# Nanobody substitutions at a surface of dihydroorotate dehydrogenase

The binder covers a patch of helices, strands and loops on a Planctomycetota dihydroorotate dehydrogenase, where valines and aromatic rings lie among acidic and basic side chains. It is a 119-residue nanobody (VHH) that meets this surface through its loops CDR1, CDR2 and CDR3.

Target sequence: MKSERVGMSQPLYKLLSKREWQQVLETQVLEGFGVDLVDGFIHLSTADQVKETARLYFSGREDLMLVSVDSSCLEDTLRWEESRAGALFPHVYGMIPMSAMLGAEKLPLGVGGEHEFAF

Starting binder sequence: QGQLVESGGGLVQPGGSLRLSCADAGSFTDHTRLAWYRQAPGKERELVARIIIGDRLIYADFVKGRFTISRDNAKSTLYLQMNSLKPEDTAMYYCARTDYYGGGAEEYWGQGTRVTVSA

Modelled complex:
């Protein structure tokens, strides 16, 4: 009868500028920006990783969107590969269709200079 | 950041070898990309090799296994081992560093080191 997925779904995250997000809305697909194009895959983060990514590489930015991605939609292109400090990071070898995106939220810069995450 | 300084170029016979070094490449982060480029007289600058995330390596097709890019993080030094050199490899070789951050990139280039392959 019923086959349940064990545990809670773990969304993956992408930090984009508002302009980059607007481009994704227009094309209905995320094909990558900046370093993604150089590396040949889209860099994503887990919830545990994305705060540090914002602090290290997006410090002070007031134009950020936090885009949530359903990892179950990426089964053929998602690879977990060693990166920062030897930890495994999710990399997508391909494009991410809008249908795989769970949402996009403005990511405000807090008074302390760090971005404010809901989690 | 340190200043990029290339060395190790020179005159070599066909089939010979050279090891290029690029000193003071600064601290490497997972958002730093390191590369060697070359420019022959009358031609456009072209990628030779690049180190991307996870120390994975990208080589131009013309390298065909003859060159090896590597780095030494303790010495902040990037290397290009060049074997089986051909007259077509004659060029000015440049070290390049790109630091990616949200919404942009900063590029740093050395002054170059000359490689001449002739009988």
């Amino acid at each position: 009868m019923k086959s349940e997925r064990v545990g809670m779904s773990q969304p993956l995250y992408k930090l984009l500028s508002k302009r980059e997000w607007q481009q994704v809305l227009e094309t209905q697909v995320l094909e990558g920006f900046g370093v993604d194009l150089v590396d040949g895959f889209i860099h994503l983060s887990t919830a545990d990783q994305v705060k540090e990514t914002a602090r290290l590489y997006f410090s002070g930015r007031e134009d950020l969107m936090l885009v949530s991605v359903d990892s179950s939609c990426l089964e053929d292109t998602l690879r977990w590969e060693e990166s920062r400090a030897g930890a495994l990071f999710p990399h997508v070898y391909g494009m991410i269709p809008m249908s795989a995106m769970l949402g996009a939220e403005k990511l405000p810069l807090g008074v302390g200079g760090e971005h404010e995450f809901a989690f | 950041q340190g200043q990029l300084v290339e060395s190790g170029g020179g005159l070599v016979q066909p089939g010979g070898s050279l090891r290029l070094s690029c000193a003071d490449a600064g601290s490497f982060t997972d958002h730093t990309r390191l590369a060697w480029y070359r420019q022959a007289p009358g031609k456009e600058r072209e990628l030779v090799a690049r180190i991307i995330i996870g120390d994975r390596l990208i080589y131009a097709d013309f390298v065909k296994g003859r060159f090896t890019i590597s780095r030494d993080n303790a010495k902040s030094t990037l290397y290009l081992q060049m074997n089986s050199l051909k007259p077509e490899d004659t060029a000015m070789y440049y070290c390049a560093r790109t630091d990616y951050y949200g919404g942009g990139a900063e590029e740093y280039w050395g002054q170059g080191t000359r490689v001449t392959v002739s009988a």

Numbering is sequential along each chain and follows no antibody scheme. All structures and outcomes here are computed predictions, untested by experiment. Each variant is compared with the parent sequence, meaning the best design up to that point. Substitutions are always in the binder and come in pairs, so each outcome belongs to the pair.

## Loop contacts around target Y57, V38 and F41

T29->D/Y101->K is predicted to bind worse than the starting design, which remains the parent sequence. Binder T29 in CDR1 and Y101 in CDR3 only graze target Y57, and the variant cannot be placed reliably on the target. New charges may be unwelcome beside that aromatic ring, but such marginal contacts do not explain the result.

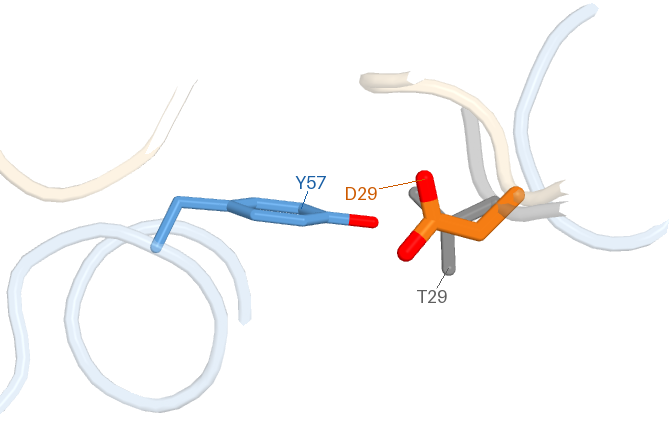
T29->D near target Y57, with the old side chain in gray, the new one in orange and the target in blue. These views use one predicted model apiece and draw its polar contacts as dashes; a bond that most other predictions lack is treated as absent in the text.

R50->Y/R56->M, in CDR2, underperforms in silico and is dropped. In the parent sequence, R50 rests against target V38, while R56 lies on target F41, forms a salt bridge with E81 and hydrogen-bonds to Y93. The variant's position is uncertain, but methionine has no charge to offer E81, a plausible cost.

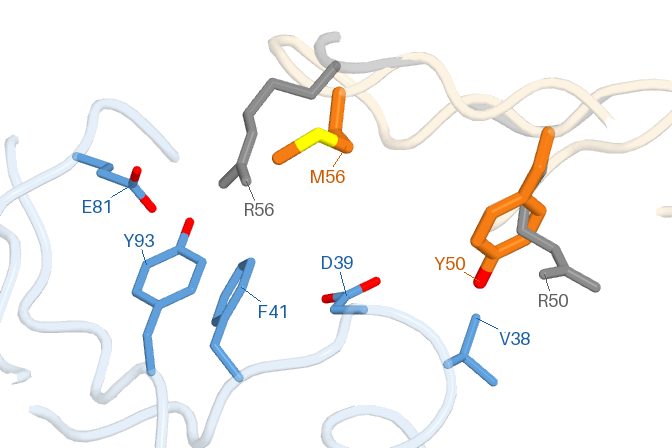
R50->Y/R56->M overlaid on the parent pose, with target V38, D39, F41, E81 and Y93.

The calculation disfavors I52->R/Y100->W. Binder I52 sits against target D39, and binder Y100 covers target G34, V35 and V38. Arginine could in principle pair with D39, but no dependable complex emerges to show this. Both replacements are larger and may fit poorly against this helical stretch.

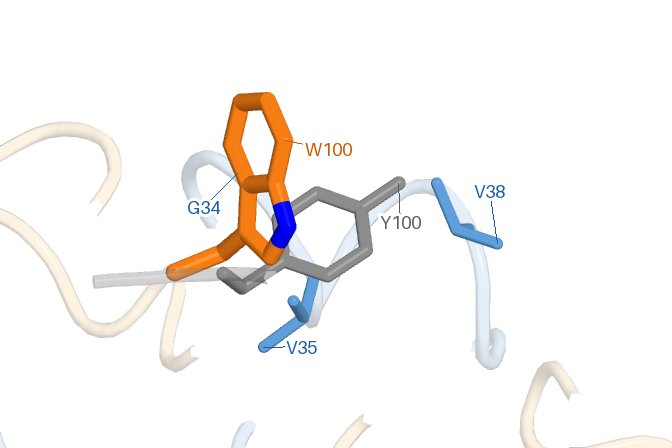
Y100->W beside target G34, V35 and V38.

D30->E/G103->N is expected to be a weaker binder. Binder D30 lies against target Y57 and R84, with a hydrogen bond to the first and a salt bridge to the second, while binder G103 brushes target R61. The new contacts are unresolved. Glutamate keeps the charge but may reach too far, and asparagine may restrict a backbone that needs glycine's freedom.

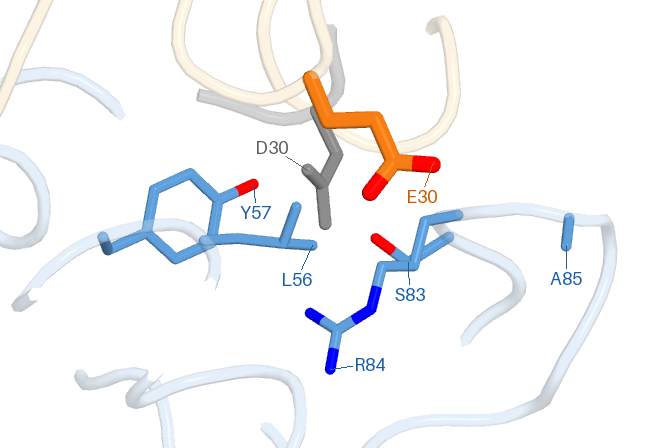
D30->E among target L56, Y57, S83, R84 and A85.

G54->P/G103->V underperforms in silico, with no clear placement on the target. The original glycines make only glancing contact, G54 with target E82 and G103 with target R61. Proline and the branched valine both narrow the available backbone angles, so altered loop shape is a likelier cause than lost contact.

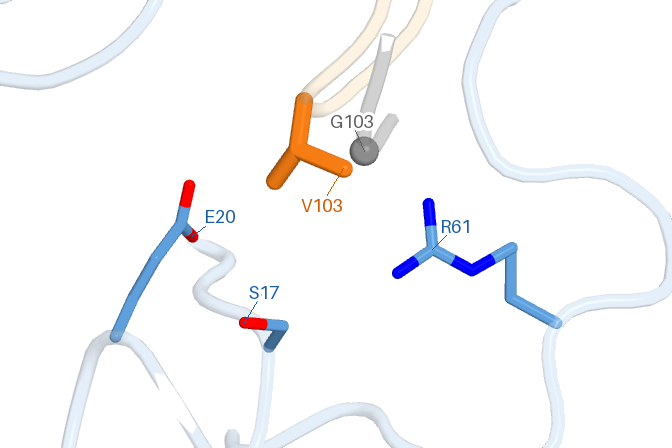
G103->V with target S17, E20 and R61.

## CDR1 and CDR2 against aromatic and charged residues

H31->D/I53->S is predicted to bind worse. In the parent sequence, H31 leans on target Y57, and I53 fits against target F41, H43 and S83. Serine is small and polar and would probably give up much of that packing. The variant's geometry is too uncertain to confirm this, and the effect of D31 cannot be separated.

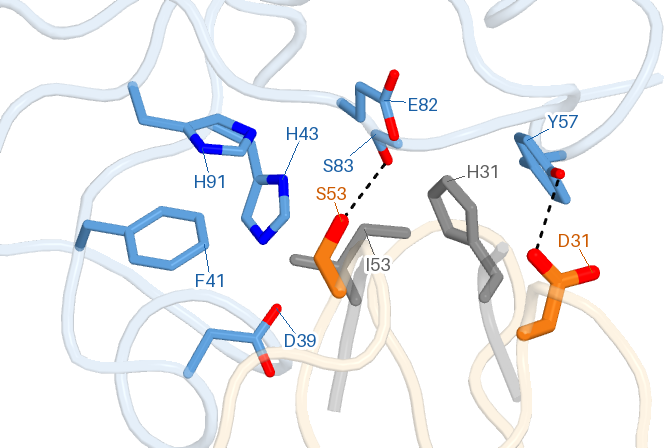
H31->D/I53->S with target residues including F41, H43, Y57 and S83.

D30->Y/G54->Y is disfavored by the calculation and has no trustworthy bound arrangement. Tyrosine at binder position 30 cannot keep the aspartate's salt bridge to target R84. At position 54, a large ring replaces a glycine that only skims target E82, which might crowd the interface or reshape CDR2.

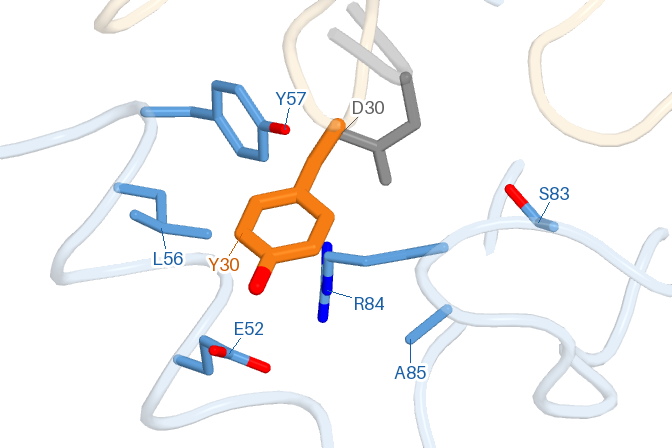
D30->Y near target E52, L56, Y57, S83, R84 and A85.

With D30->E/R56->Y, the nanobody is expected to be a weaker binder. Both original residues form salt bridges, D30 to target R84 and R56 to target E81. Tyrosine could conceivably lie on target F41 as the arginine does, but it lacks the positive charge. Disturbed charge pairing remains an inference, since the new contacts are undefined.

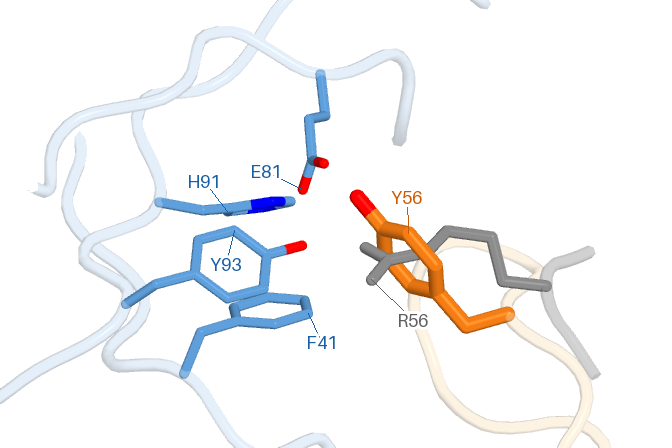
R56->Y overlaid on the parent pose, with target F41, E81, H91 and Y93.

R33->K/I52->K underperforms in silico, leaving the starting design as the parent sequence. Binder R33 rests on target V35 and forms a salt bridge with D39, the aspartate that binder I52 also touches. The variant does not settle convincingly on the target. Extra positive charge near D39 appears insufficient, perhaps because lysine reproduces neither arginine's flat hydrogen-bonding group nor isoleucine's branched shape.

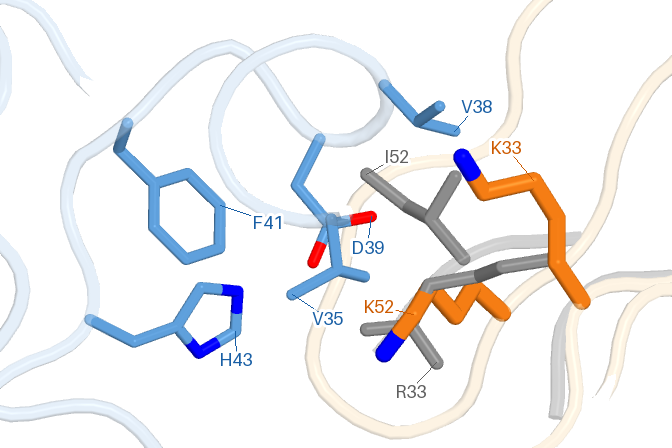
R33->K/I52->K overlaid on the parent pose, with target V35, V38, D39, F41 and H43.

## CDR3 between target V35, Y57 and R61

G54->A/G102->N is predicted to bind better and becomes the parent sequence. Binder A54 grazes target E82 just as glycine does. N102 keeps the main-chain hydrogen bond to the backbone of target Y57 but loses the one to R61, and neighboring binder G103 gains its own bond to the Y57 backbone. Elsewhere, binder D30 and R33 lose their packing against target Y57 and V35, respectively. Better backbone pairing along CDR3 may outweigh those losses.

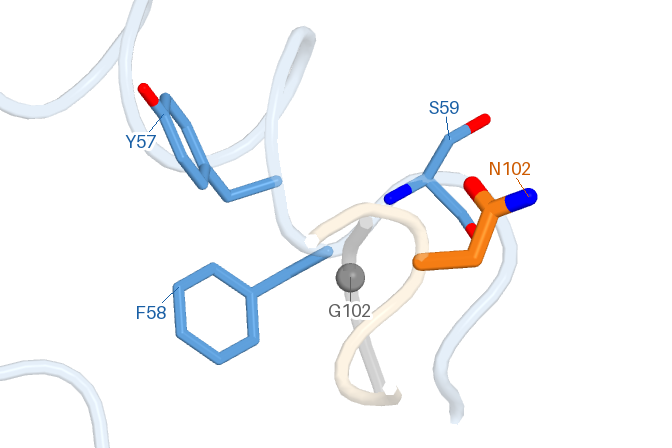
G102->N with target Y57, F58 and S59, the earlier binder overlaid on the new pose.

The calculation favors Y100->P/A105->V, and both substitutions are carried forward. In the parent sequence, Y100 now rests only on target V35, whereas P100 touches both V35 and Y57. Binder A105 has no consistent contact, but V105 reaches target G34 and V35. Compact nonpolar side chains seem to suit this patch, and proline may also stiffen the loop.

Other contacts shift as well. Binder H31 gains a hydrogen bond to target Y57 and binder R33 returns to target V35, while D30 loses its packing against target R84 and N102 its backbone bond with target Y57.

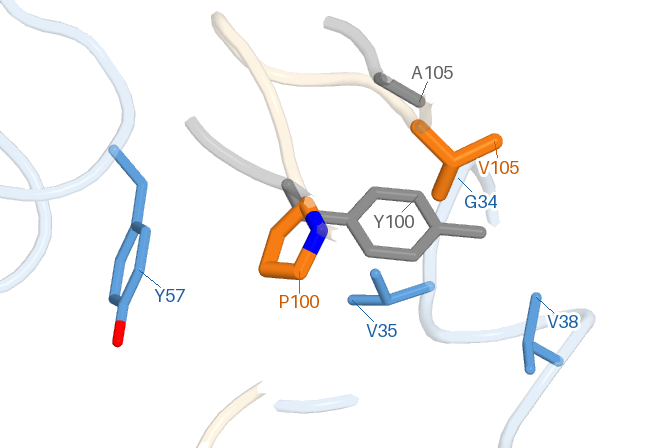
Y100->P/A105->V with target G34, V35, V38 and Y57.

## CDR2 and CDR3 across the site

R50->L/V105->W is expected to be a far weaker binder and is not kept. In the parent sequence, R50 lies against target V38, and V105 against target G34 and V35. Both replacements are hydrophobic, yet no reliable complex results. Tryptophan may be too bulky for the space valine fills, and leucine may lack arginine's reach.

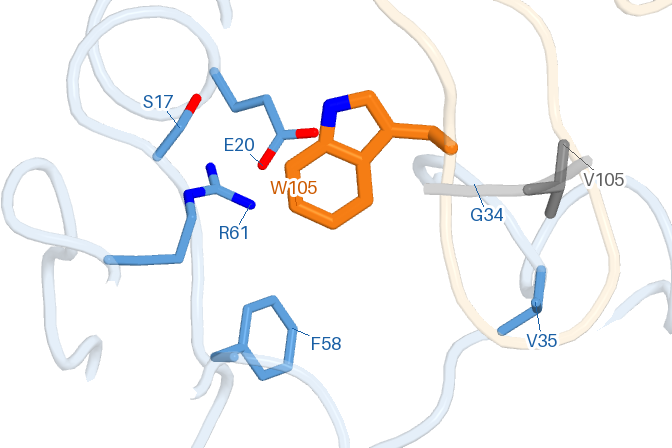
V105->W with target residues including G34, V35, F58 and R61.

R56->P/G103->T underperforms by a wide margin in silico, and its placement is uncertain. Proline removes the side chain that contacts target F41, E81 and Y93, while threonine may distort the backbone through which G103 bonds to target Y57. Every variant that alters either position fares worse, which suggests that both residues matter, although neither is tested alone.

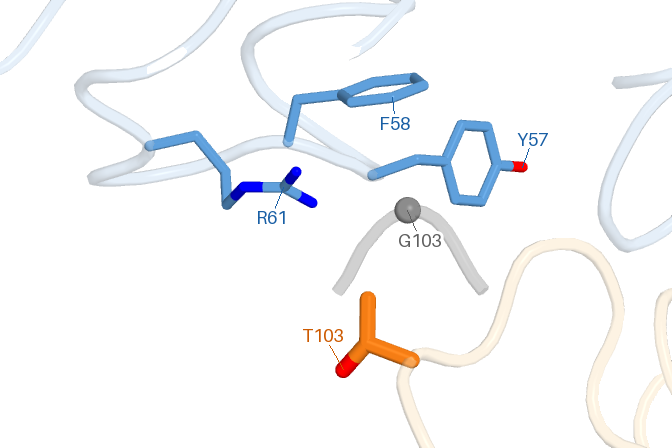
G103->T overlaid on the parent pose, with target Y57, F58 and R61.

I58->K/N102->W is strongly disfavored by the calculation. Binder I58 lightly touches target V38 and D39, and the backbone of N102 now hydrogen-bonds to target R61. A bulky indole might displace that part of CDR3, but without a credible model of the complex, the contacts do not account for so large a decline.

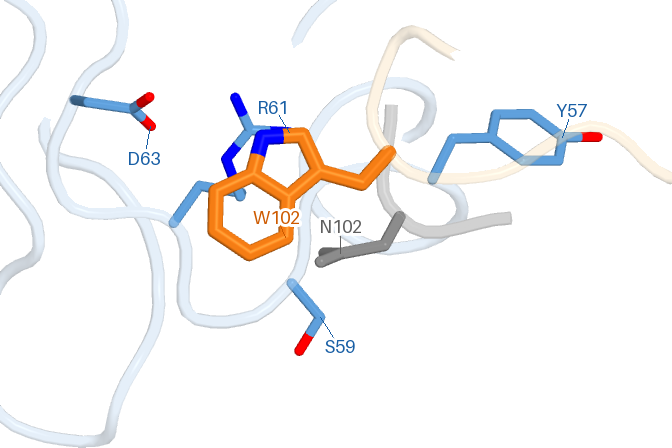
N102->W overlaid on the parent pose, with target Y57, S59, R61 and D63.

I53->S/N102->D is predicted to bind much worse, so the parent sequence stands. Binder I53 at this stage rests on target S83. Aspartate at position 102 might seem a natural partner for target R61, but the existing bond uses the binder's backbone, and no well-defined complex supports a new salt bridge. Serine at position 53 again accompanies a decline, consistent with a need for nonpolar bulk there.

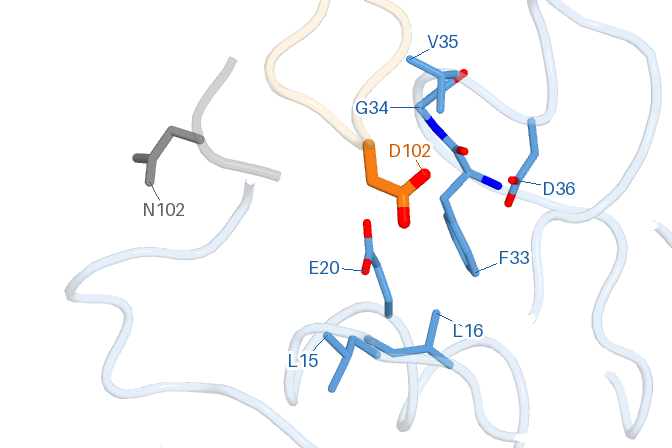
N102->D overlaid on the parent pose, with target residues including E20, F33, G34, V35 and D36.

## CDR1 beside target Y57 and R84

H31->D/G104->E outperforms the parent sequence in silico and is retained. Binder H31 hydrogen-bonds to target Y57 and lies against both Y57 and R84. D31 keeps the Y57 interactions but not the R84 contact, and position 104 has no steady partner before or after. The contacts therefore do not explain the gain, though longer-range attraction to the target's arginines is possible. The earlier decline with H31->D may reflect its pairing with I53->S or the different parent sequence.

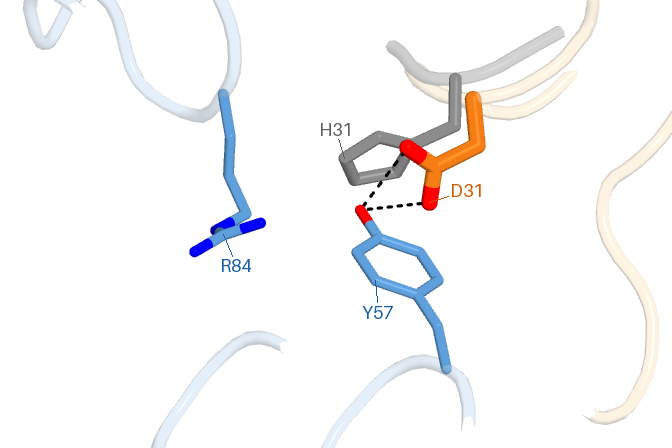
H31->D beside target Y57 and R84.

## The interface as a whole

The best design overall carries H31->D/G54->A/Y100->P/G102->N/G104->E/A105->V. It is predicted to bind far better than the starting design, and its interface is modelled with confidence.

Final binder sequence: QGQLVESGGGLVQPGGSLRLSCADAGSFTDDTRLAWYRQAPGKERELVARIIIADRLIYADFVKGRFTISRDNAKSTLYLQMNSLKPEDTAMYYCARTDPYNGEVEEYWGQGTRVTVSA

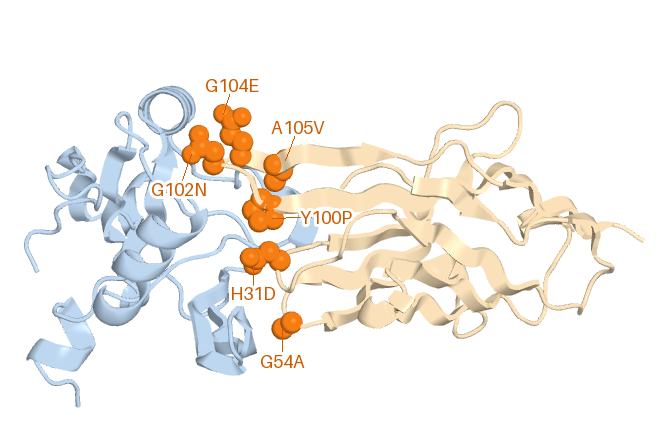
The final complex, with the target in pale blue, the binder in pale orange and side chains that differ from the start as orange spheres.

The predictions favor a binder that meets the target's acidic residues with arginine. Binder R33 pairs with target D39 while lying across V35 and V38, and binder R56 pairs with target E81 and hydrogen-bonds to Y93. Binder R50 rests on target V38 and bonds to its backbone. Branched nonpolar side chains are preferred alongside them, I52 against target D39 and F41 and I53 against target S83.

Around target Y57, the favored arrangement has a hydrogen-bonding residue such as D31, a compact P100 and a glycine at position 103 for backbone pairing. Binder N102 meets target R61, and a modest hydrophobic side chain, V105, covers target G34 and V35.

Within the limits of paired substitutions, the predictions argue against replacing the interface arginines, enlarging D30, placing a positive charge at position 52 or shrinking I53 to serine. In CDR3, they disfavor a side chain at position 103, aspartate at 102, and tryptophan at 100, 102 or 105.